The target is a putative beta-lactamase-inhibitor-like protein with a PepSY-like domain, from Flavobacteriaceae. Its binding site spans several strands and their neighbouring loops, and is rich in aspartate and glutamate.

Target sequence: MKNKKLATVALTVLGAFTVFAQDINPNDVPVNLKQNFKQNYPQASDIEWEMNGQAYKVEFDANRQEYEIWYATDGNITKTEQEMTEADLPQTIKTVIADNYLGYKVDSVEKTIENGDITYKVELEKGWNDEKEVVFDENGKVLSEIID

Starting binder: MSKFIIKSLLAVIKPMINIIKDYLEREKAEREADKAERAAAAAAGGHHHHHHRLRRLARRRRKRNKEVRKEMRREGRRLLRLYEALLAELEAQ

Backbone model:
């Protein structure tokens, strides 16, 4: 019946209205967040602020790398994500990759700092159809491995 | 299953795998070109064009493309496993 197709389309459209981060005017960002951000990243460029619920996220470039910082409603930093390259990985992680992931190439690296914990999420590719997402701690211990 | 049916299924699955492989290889080339373009822009003086809307759209596109890439890889692996299983069945007959 046509009603099943219409219901499917309606569910898809409703699902597409999930919460998205919204660009906001820098003047609408709390002054304490802007001051904290400028103090920690004085060389930042291409700065974009977003509001997601009552929290703020800033995306920017610094040192030729892309960053994202999440601020809680009280103004504290809850998470920092930094895109980087294989060359930027700790040597211990490079060694683990070389020893345990033969034939894989590093496609991307993301460093995350959350609640004081530093982790590295590494996307490893082999051929066209094989990718692993491996999360390392800063000492090279594998925390999780997801075959994607 | 008869050899004819197995061969017919292989003939349908193979083009589907090739379409996925072509998409993924093209998307990888686009990622590498984008990395090079961003690196060149950063080296050219540090002042990017003040087109932050275009950069935000580009970031969102990269995130969306990553999700699509993951889905396409999952489908490609599924089809490849099916293809190999059917090929093994054909060879066992």
């Amino acid at each position: 019946m046509k009603n099943k197709k219409l219901a499917t389309v309606a569910l898809t459209v409703l699902g597409a209205f999930t919460v998205f981060a919204q660009d906001i005017n820098p003047n609408d960002v709390p002054v304490n967040l802007k001051q904290n951000f400028k103090q920690n990243y004085p060389q930042a460029s291409d700065i974009e602020w977003e509001m997601n619920g009552q929290a703020y996220k800033v995306e920017f470039d610094a040192n030729r790398q892309e960053y994202e910082i999440w601020y809680a409603t009280d103004g504290n930093i809850t998470k920092t994500e930094q895109e980087m390259t294989e060359a930027d990985l700790p040597q211990t992680i490079k060694t683990v990759i070389a020893d345990n992931y033969l034939g894989y190439k590093v496609d991307s690296v993301e460093k995350t700092i959350e609640n004081g914990d530093i982790t590295y999420k590494v996307e490893l590719e082999k051929g066209w159809n094989d990718e692993k997402e491996v999360v390392f701690d800063e000492n090279g211990k594998v925390l999780s491995e997801i075959i994607d | 299953m008869s050899k004819f049916i197995i061969k017919s299924l292989l003939a349908v699955i193979k083009p589907m795998i090739n379409i996925i492989k072509d998409y993924l290889e093209r998307e990888k080339a686009e990622r590498e070109a984008d990395k090079a373009e961003r690196a060149a822009a950063a080296a050219a003086g540090g002042h990017h064009h003040h087109h932050h809307r275009l950069r935000r759209l580009a970031r969102r596109r990269r995130k969306r493309n990553k999700e699509v890439r993951k889905e396409m890889r999952r489908e490609g692996r599924r089809l490849l496993r099916l293809y190999e299983a059917l090929l093994a069945e054909l060879e066992a007959q």

This 93-residue minibinder faces the site with its first and third helices. All structures and outcomes here are computational predictions, not measurements. Each variant is compared with the parent sequence, the best design so far. Residues belong to the binder unless marked as the target's.

## Variant 1

Lys21Glu, Arg56Gln and Gly76Val come out far behind in the prediction. Glu21 still rests against target Trp128, and Val76 makes no lasting contact. Neutral Gln56 gives up arginine's salt bridge to target Asp23 and hydrogen-bonds to the backbone of target Asp46 as the binder shifts. Lost charge pairing is a plausible cause.

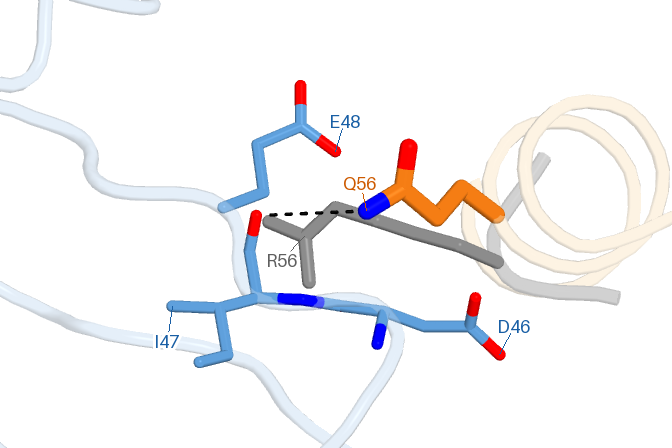
Arg56Gln near target Asp46 and Glu48, with the old side chain gray, the new one orange and target residues blue. The close-ups each come from a single predicted structure, whose polar contacts are dashed; the description keeps to bonds found in a majority of the models.

## Variant 2

With Lys35Leu, Arg38Asn and Ala43Val, predicted binding is much weaker. In the parent, Lys35 pairs with target Asp107 and Arg38 with target Glu66, while Ala43 only grazes the surface. Neither leucine nor asparagine can form a salt bridge, which may explain why the model cannot place this binder reliably.

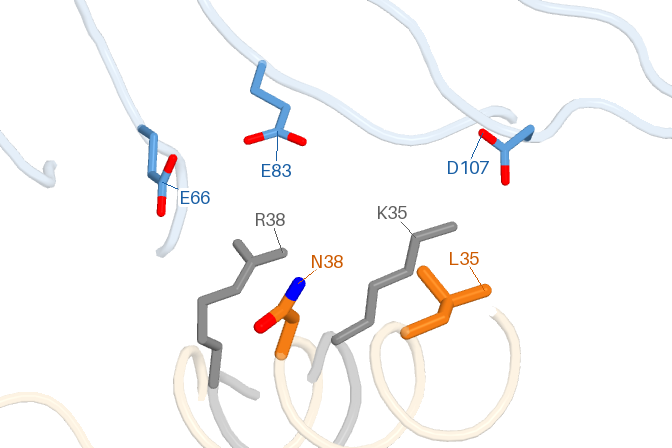
Lys35Leu and Arg38Asn with target Glu66, Glu83 and Asp107.

## Variant 3

Ala42Leu and Arg73Lys together are expected to help. Leu42 keeps alanine's packing against target Arg64 and adds a hydrogen bond through its backbone. Lys73 preserves the salt bridges to target Glu125 and Glu131, and nearby Arg69 now pairs with target Asp107 and Glu125. Either mutation could be responsible, and both enter the parent sequence.

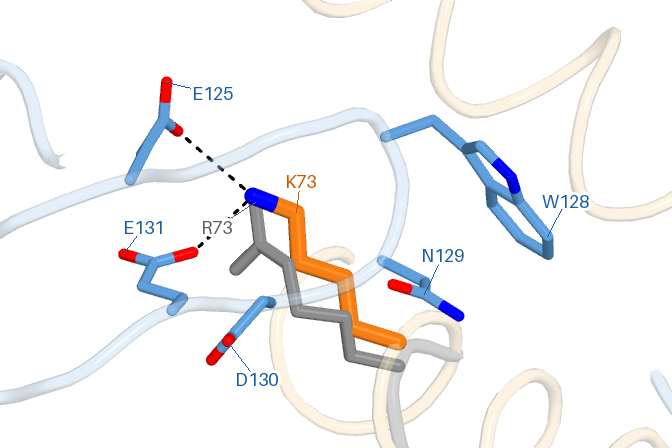
Arg73Lys with target Glu125, Asn129 and Glu131.

## Variant 4

Predicted binding is weaker with Lys35Arg, Glu67Ala and Glu75Pro. Arg35 retains the salt bridge and hydrogen bond to target Asp107 but loses lysine's packing there. Positions 67 and 75 stay off the interface. However, proline disrupts helical hydrogen bonding, so Pro75 may distort the third helix and contribute to the binder's shifted position.

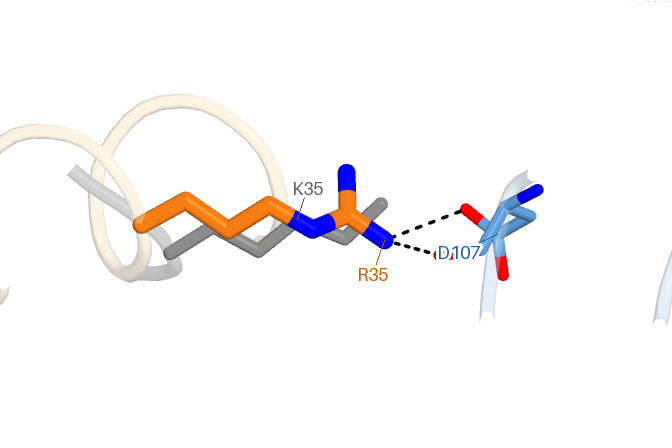
Lys35Arg beside target Asp107.

## Variant 5

Arg59Leu, Met72Lys and Arg74Tyr are expected to hurt badly. The parent's Arg59 bridges to target Glu59 and Asp61, Arg74 lies against target Asp148, and Met72 has no stable partner. The variant has no trustworthy placement to inspect, but a nonpolar leucine seems poorly suited to those carboxylates.

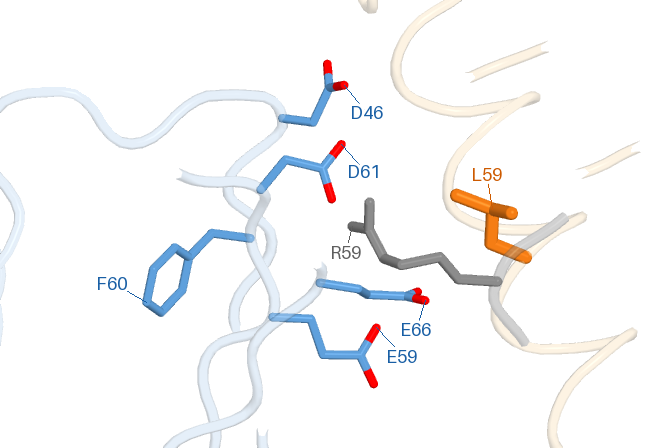
Arg59Leu among target Glu59, Asp61 and Glu66.

## Variant 6

Arg60Gln, Arg69Val and Arg74Tyr come out behind in the prediction. Arg60 pairs with target Asp23 and Glu48 in the parent, and Arg69 with target Asp107, Glu125 and Glu131. Their shorter, neutral replacements hold no target contact, and Tyr74 only brushes target Asp148. Removing these positive charges probably costs attraction to the acidic surface.

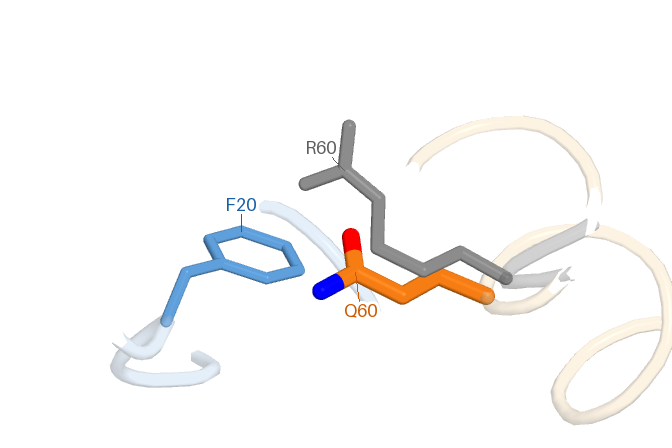
Arg60Gln with target Phe20.

## Variant 7

Met16Gln, Leu24Val and Lys70Glu give stronger predicted binding. Position 16 remains off the interface, and the smaller Val24 largely withdraws from target Trp128. Glu70 loses lysine's salt bridges to target Glu123 and Glu133 and sits near like charges, including target Asp148. Although Lys66 picks up target Glu133 and Leu42 reaches target Glu66, the contacts do not readily explain the gain. All three mutations are carried forward.

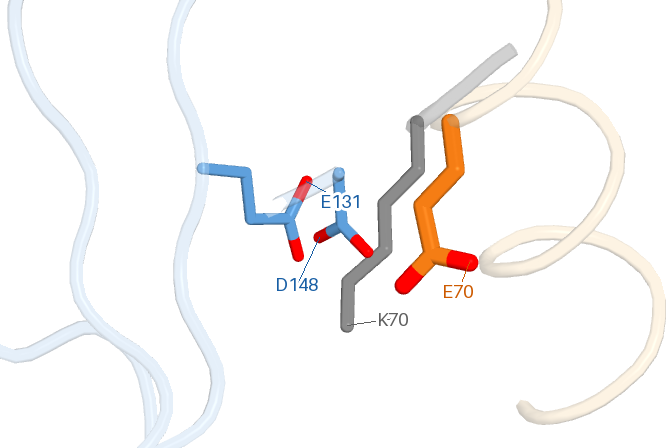
Lys70Glu near target Glu131 and Asp148.

## Variant 8

Lys21His, Leu54Gln and Arg56Lys are expected to hurt. His21 still packs against target Trp128, and loop position 54 has no regular partner before or after. Lys56 keeps the salt bridges that Arg56 makes in this parent, to target Asp23 and Glu50, and adds packing. The contacts leave the decline unexplained.

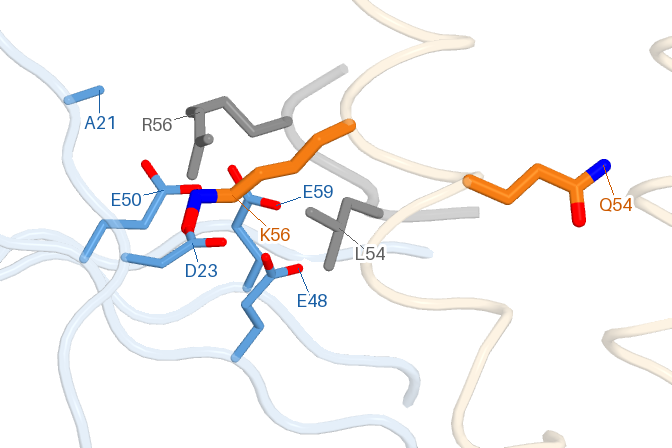
Arg56Lys and Leu54Gln with target Asp23, Glu48 and Glu50.

## Variant 9

The prediction puts Val24Leu, Arg56Leu and Lys73Arg far behind. Leu24, like valine, only skims target Trp128. Leu56 trades the salt bridges to target Asp23 and Glu50 for packing on target Asp46, and Arg73 holds target Glu131 but not Glu125. As in variant 1, a neutral residue at 56 accompanies a displaced binder, suggesting that this charge helps position it.

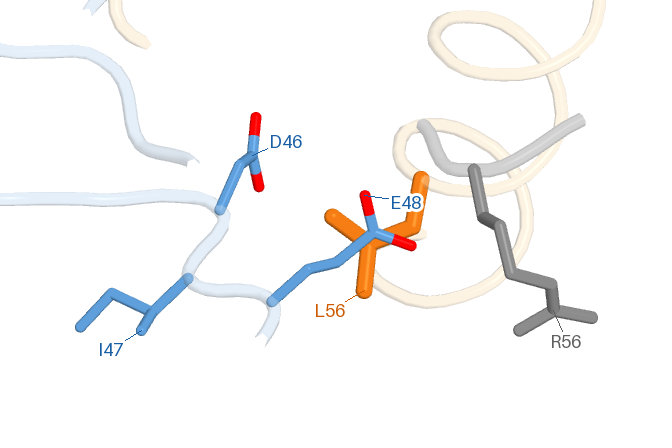
Arg56Leu near target Asp46 and Glu48.

## Variant 10

For Arg55Asn and Arg59Glu, predicted binding is weaker. Arg55 lies across target Glu59 and Phe60 and bridges to target Asp46 and Asp61, all of which the short Asn55 gives up. At binder position 59, glutamate replaces a salt bridge to target Glu68 with like-charge proximity to target Glu59 and Glu68. Both mutations plausibly worsen the charge match.

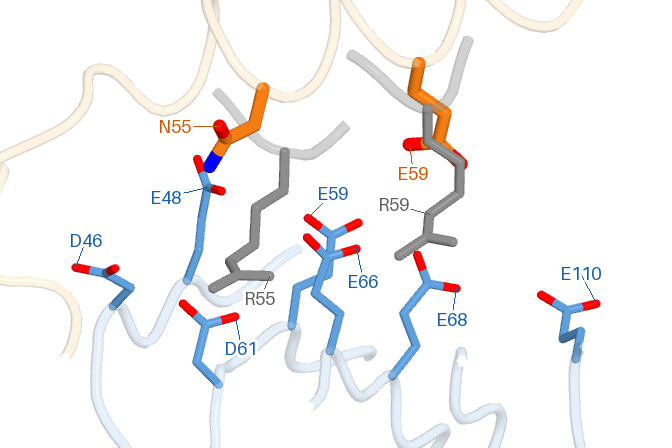
Arg55Asn and Arg59Glu with target Asp46, Glu59, Asp61 and Glu68.

## Variant 11

Arg31Lys, Arg55Lys and Arg77His make predicted binding much weaker, and the binder's placement becomes uncertain. In the parent, Arg31 pairs with target Asp107 and Glu125, Arg55 with target Asp46 and Asp61, and Arg77 hydrogen-bonds to the backbone of target Asn129 and Asp148. Lysine keeps the charge but has fewer hydrogen-bond donors, while histidine is shorter and mostly neutral. This variant alone cannot show which matters.

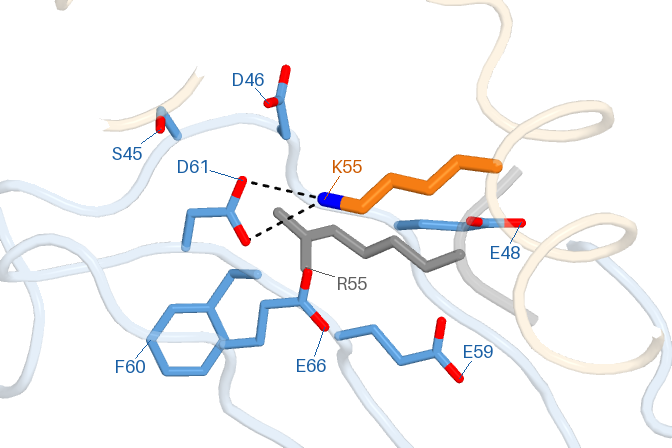
Arg55Lys with target Asp46, Glu48 and Asp61.

## Variant 12

Val24Leu with Arg55Lys leaves predicted binding about the same. Leu24 regains packing on target Trp128. Lys55 keeps the salt bridges to target Asp46 and Asp61, and its backbone hydrogen-bonds to target Glu48. Lysine thus appears acceptable here, which points toward Arg31Lys or Arg77His as the trouble in variant 11. The parent sequence stays unchanged.

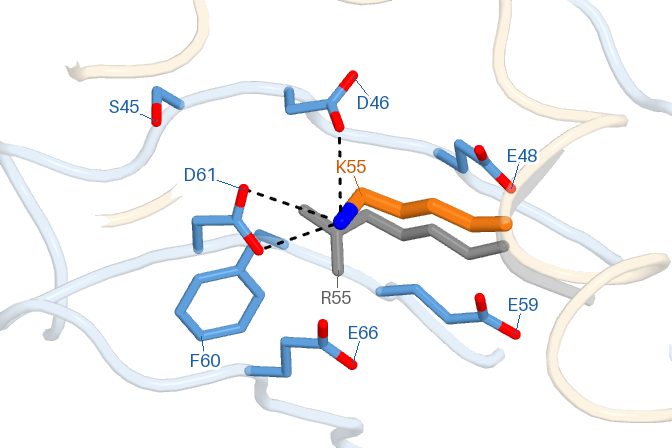
Arg55Lys among target Asp46, Glu48, Glu59 and Asp61.

## Variant 13

Leu42Gln, Arg56Asn and Leu80Met are expected to hurt considerably. Leu42 packs across target Asp61, Arg64, Gln65 and Glu66, whereas Gln42 only hydrogen-bonds to target Arg64. Asn56 exchanges its predecessor's salt bridges for a hydrogen bond to target Glu48, and Met80 stays against target Trp128. The binder moves, and Lys28, Lys35 and Arg38 lose salt bridges. Polar contacts at 42 and 56 may be poor substitutes for packing and charge.

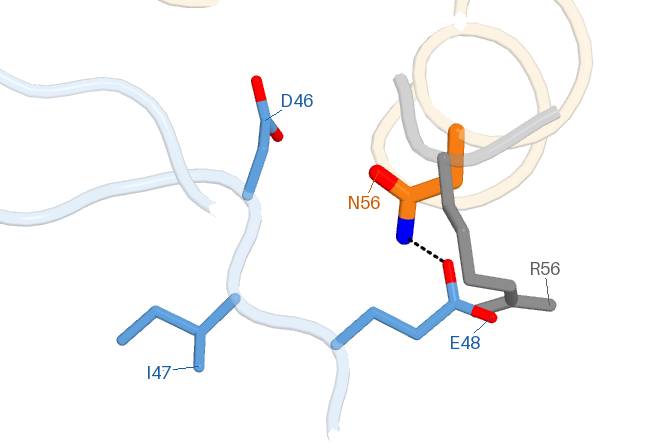
Arg56Asn near target Asp46 and Glu48.

## Variant 14

Gly45Pro and Arg55Lys come out ahead in the prediction. Pro45 lightly touches target Ser45, where glycine has no lasting contact. Lys55 packs along target Asp46, Glu48, Glu59 and Phe60 and still pairs with target Asp61. Since Arg55Lys brings no gain in variant 12, proline may contribute by stiffening its loop, though those variants also differ at position 24. Both mutations join the parent sequence.

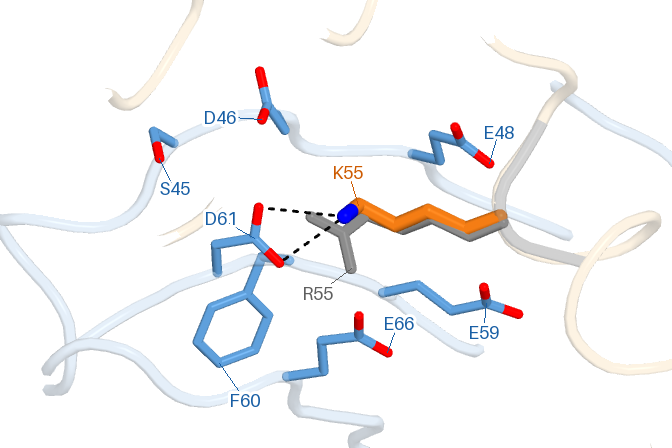
Arg55Lys with target Asp46, Glu48, Phe60 and Asp61.

## Variant 15

With Glu25Ile and Lys28Met, predicted binding is far weaker. Ile25 packs on target Trp128, which glutamate only grazes. Met28 resembles lysine in shape but lacks its charge, so the salt bridges to target Asp107 and Glu125 disappear. The added packing apparently cannot compensate.

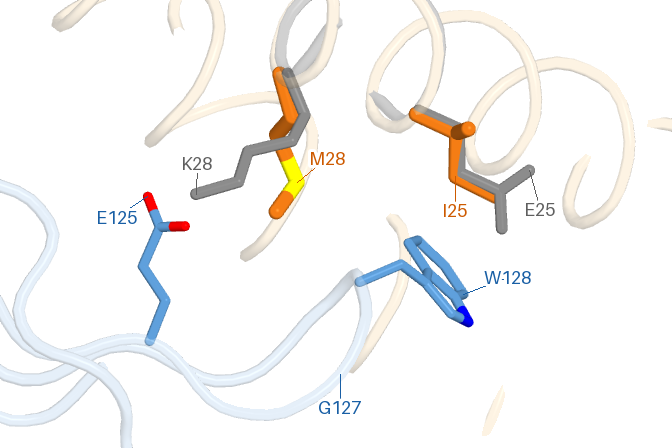
Lys28Met and Glu25Ile with target Glu125, Gly127 and Trp128.

## Variant 16

Lys21Arg, Glu70Lys and Glu75Gln come out roughly level in the prediction and are not kept. Arg21 maintains the packing on target Trp128, and position 75 remains uninvolved. Lys70 restores salt bridges to target Glu123 and Glu133 without a net benefit. Together with variant 7, this suggests that position 70 tolerates either charge.

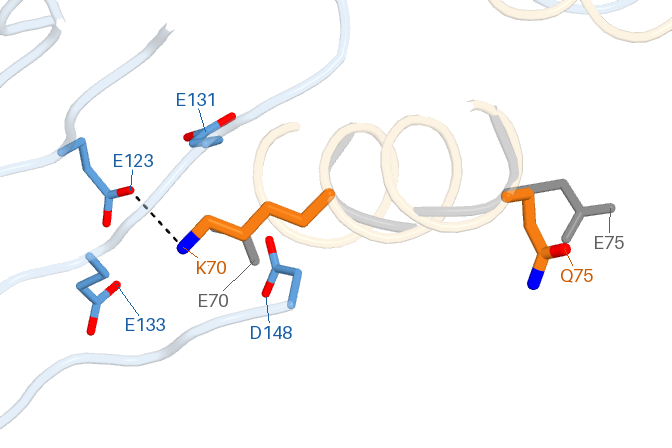
Glu70Lys and Glu75Gln with target Glu123, Glu131, Glu133 and Asp148.

## Variant 17

Phe4Ala and Lys28Met fall far behind in the prediction. Position 4 has no persistent target contact either way, though alanine could affect the binder's fold. Met28 again forfeits the salt bridges to target Asp107 and Glu125. Two large declines with different companion mutations make Lys28Met the likely cause.

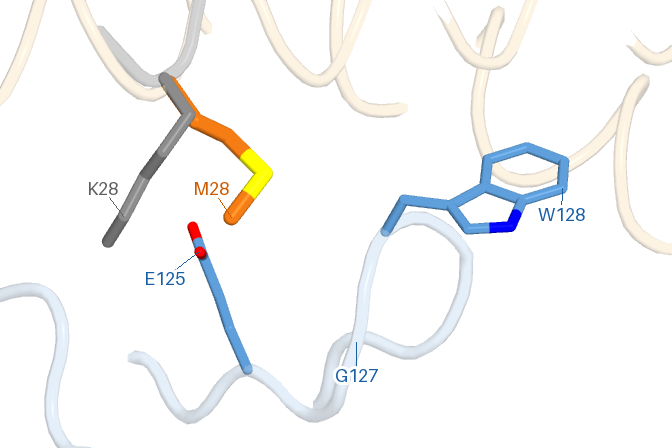
Lys28Met near target Glu125, Gly127 and Trp128.

## What the target wants

The best design is variant 14, which carries Met16Gln, Leu24Val, Ala42Leu, Gly45Pro, Arg55Lys, Lys70Glu and Arg73Lys. Its modelled interface is confident, and its predicted binding is much stronger than the starting binder's.

Final sequence: MSKFIIKSLLAVIKPQINIIKDYVEREKAEREADKAERAAALAAPGHHHHHHRLKRLARRRRKRNKEVREEMKREGRRLLRLYEALLAELEAQ

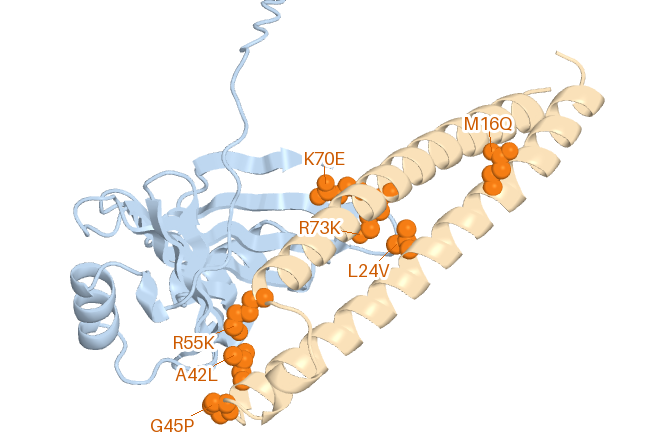
The final complex, with the target pale blue, the binder pale orange and side chains that differ from the start as orange spheres.

The predictions favor long, positively charged side chains facing the target's acids. On the first helix, Lys28, Arg31 and Lys35 surround target Asp107 and Glu125, and Arg38 reaches target Glu66 and Glu83. On the third, Lys55, Arg56 and Arg59 engage target Asp61, Asp23, Glu50 and Glu68, while Arg69 and Lys73 meet target Glu131. Arg77 supplies hydrogen bonds to the target backbone. Lysine or arginine appears workable at 55 and 73, and position 70 seems indifferent to charge.

The favored design also uses Leu42 against the surface around target Arg64, proline in the loop at 45, and Ile17, Ile20, Lys21 and Leu80 against target Trp128.

Because mutations come in groups, these preferences remain inferences. The predictions argue most consistently against neutralizing positions 28 and 56 or removing the positive charge at 59. They also advise caution about stripping charge from 35 and 38, placing proline within a helix, or trading salt bridges for extra packing on target Trp128.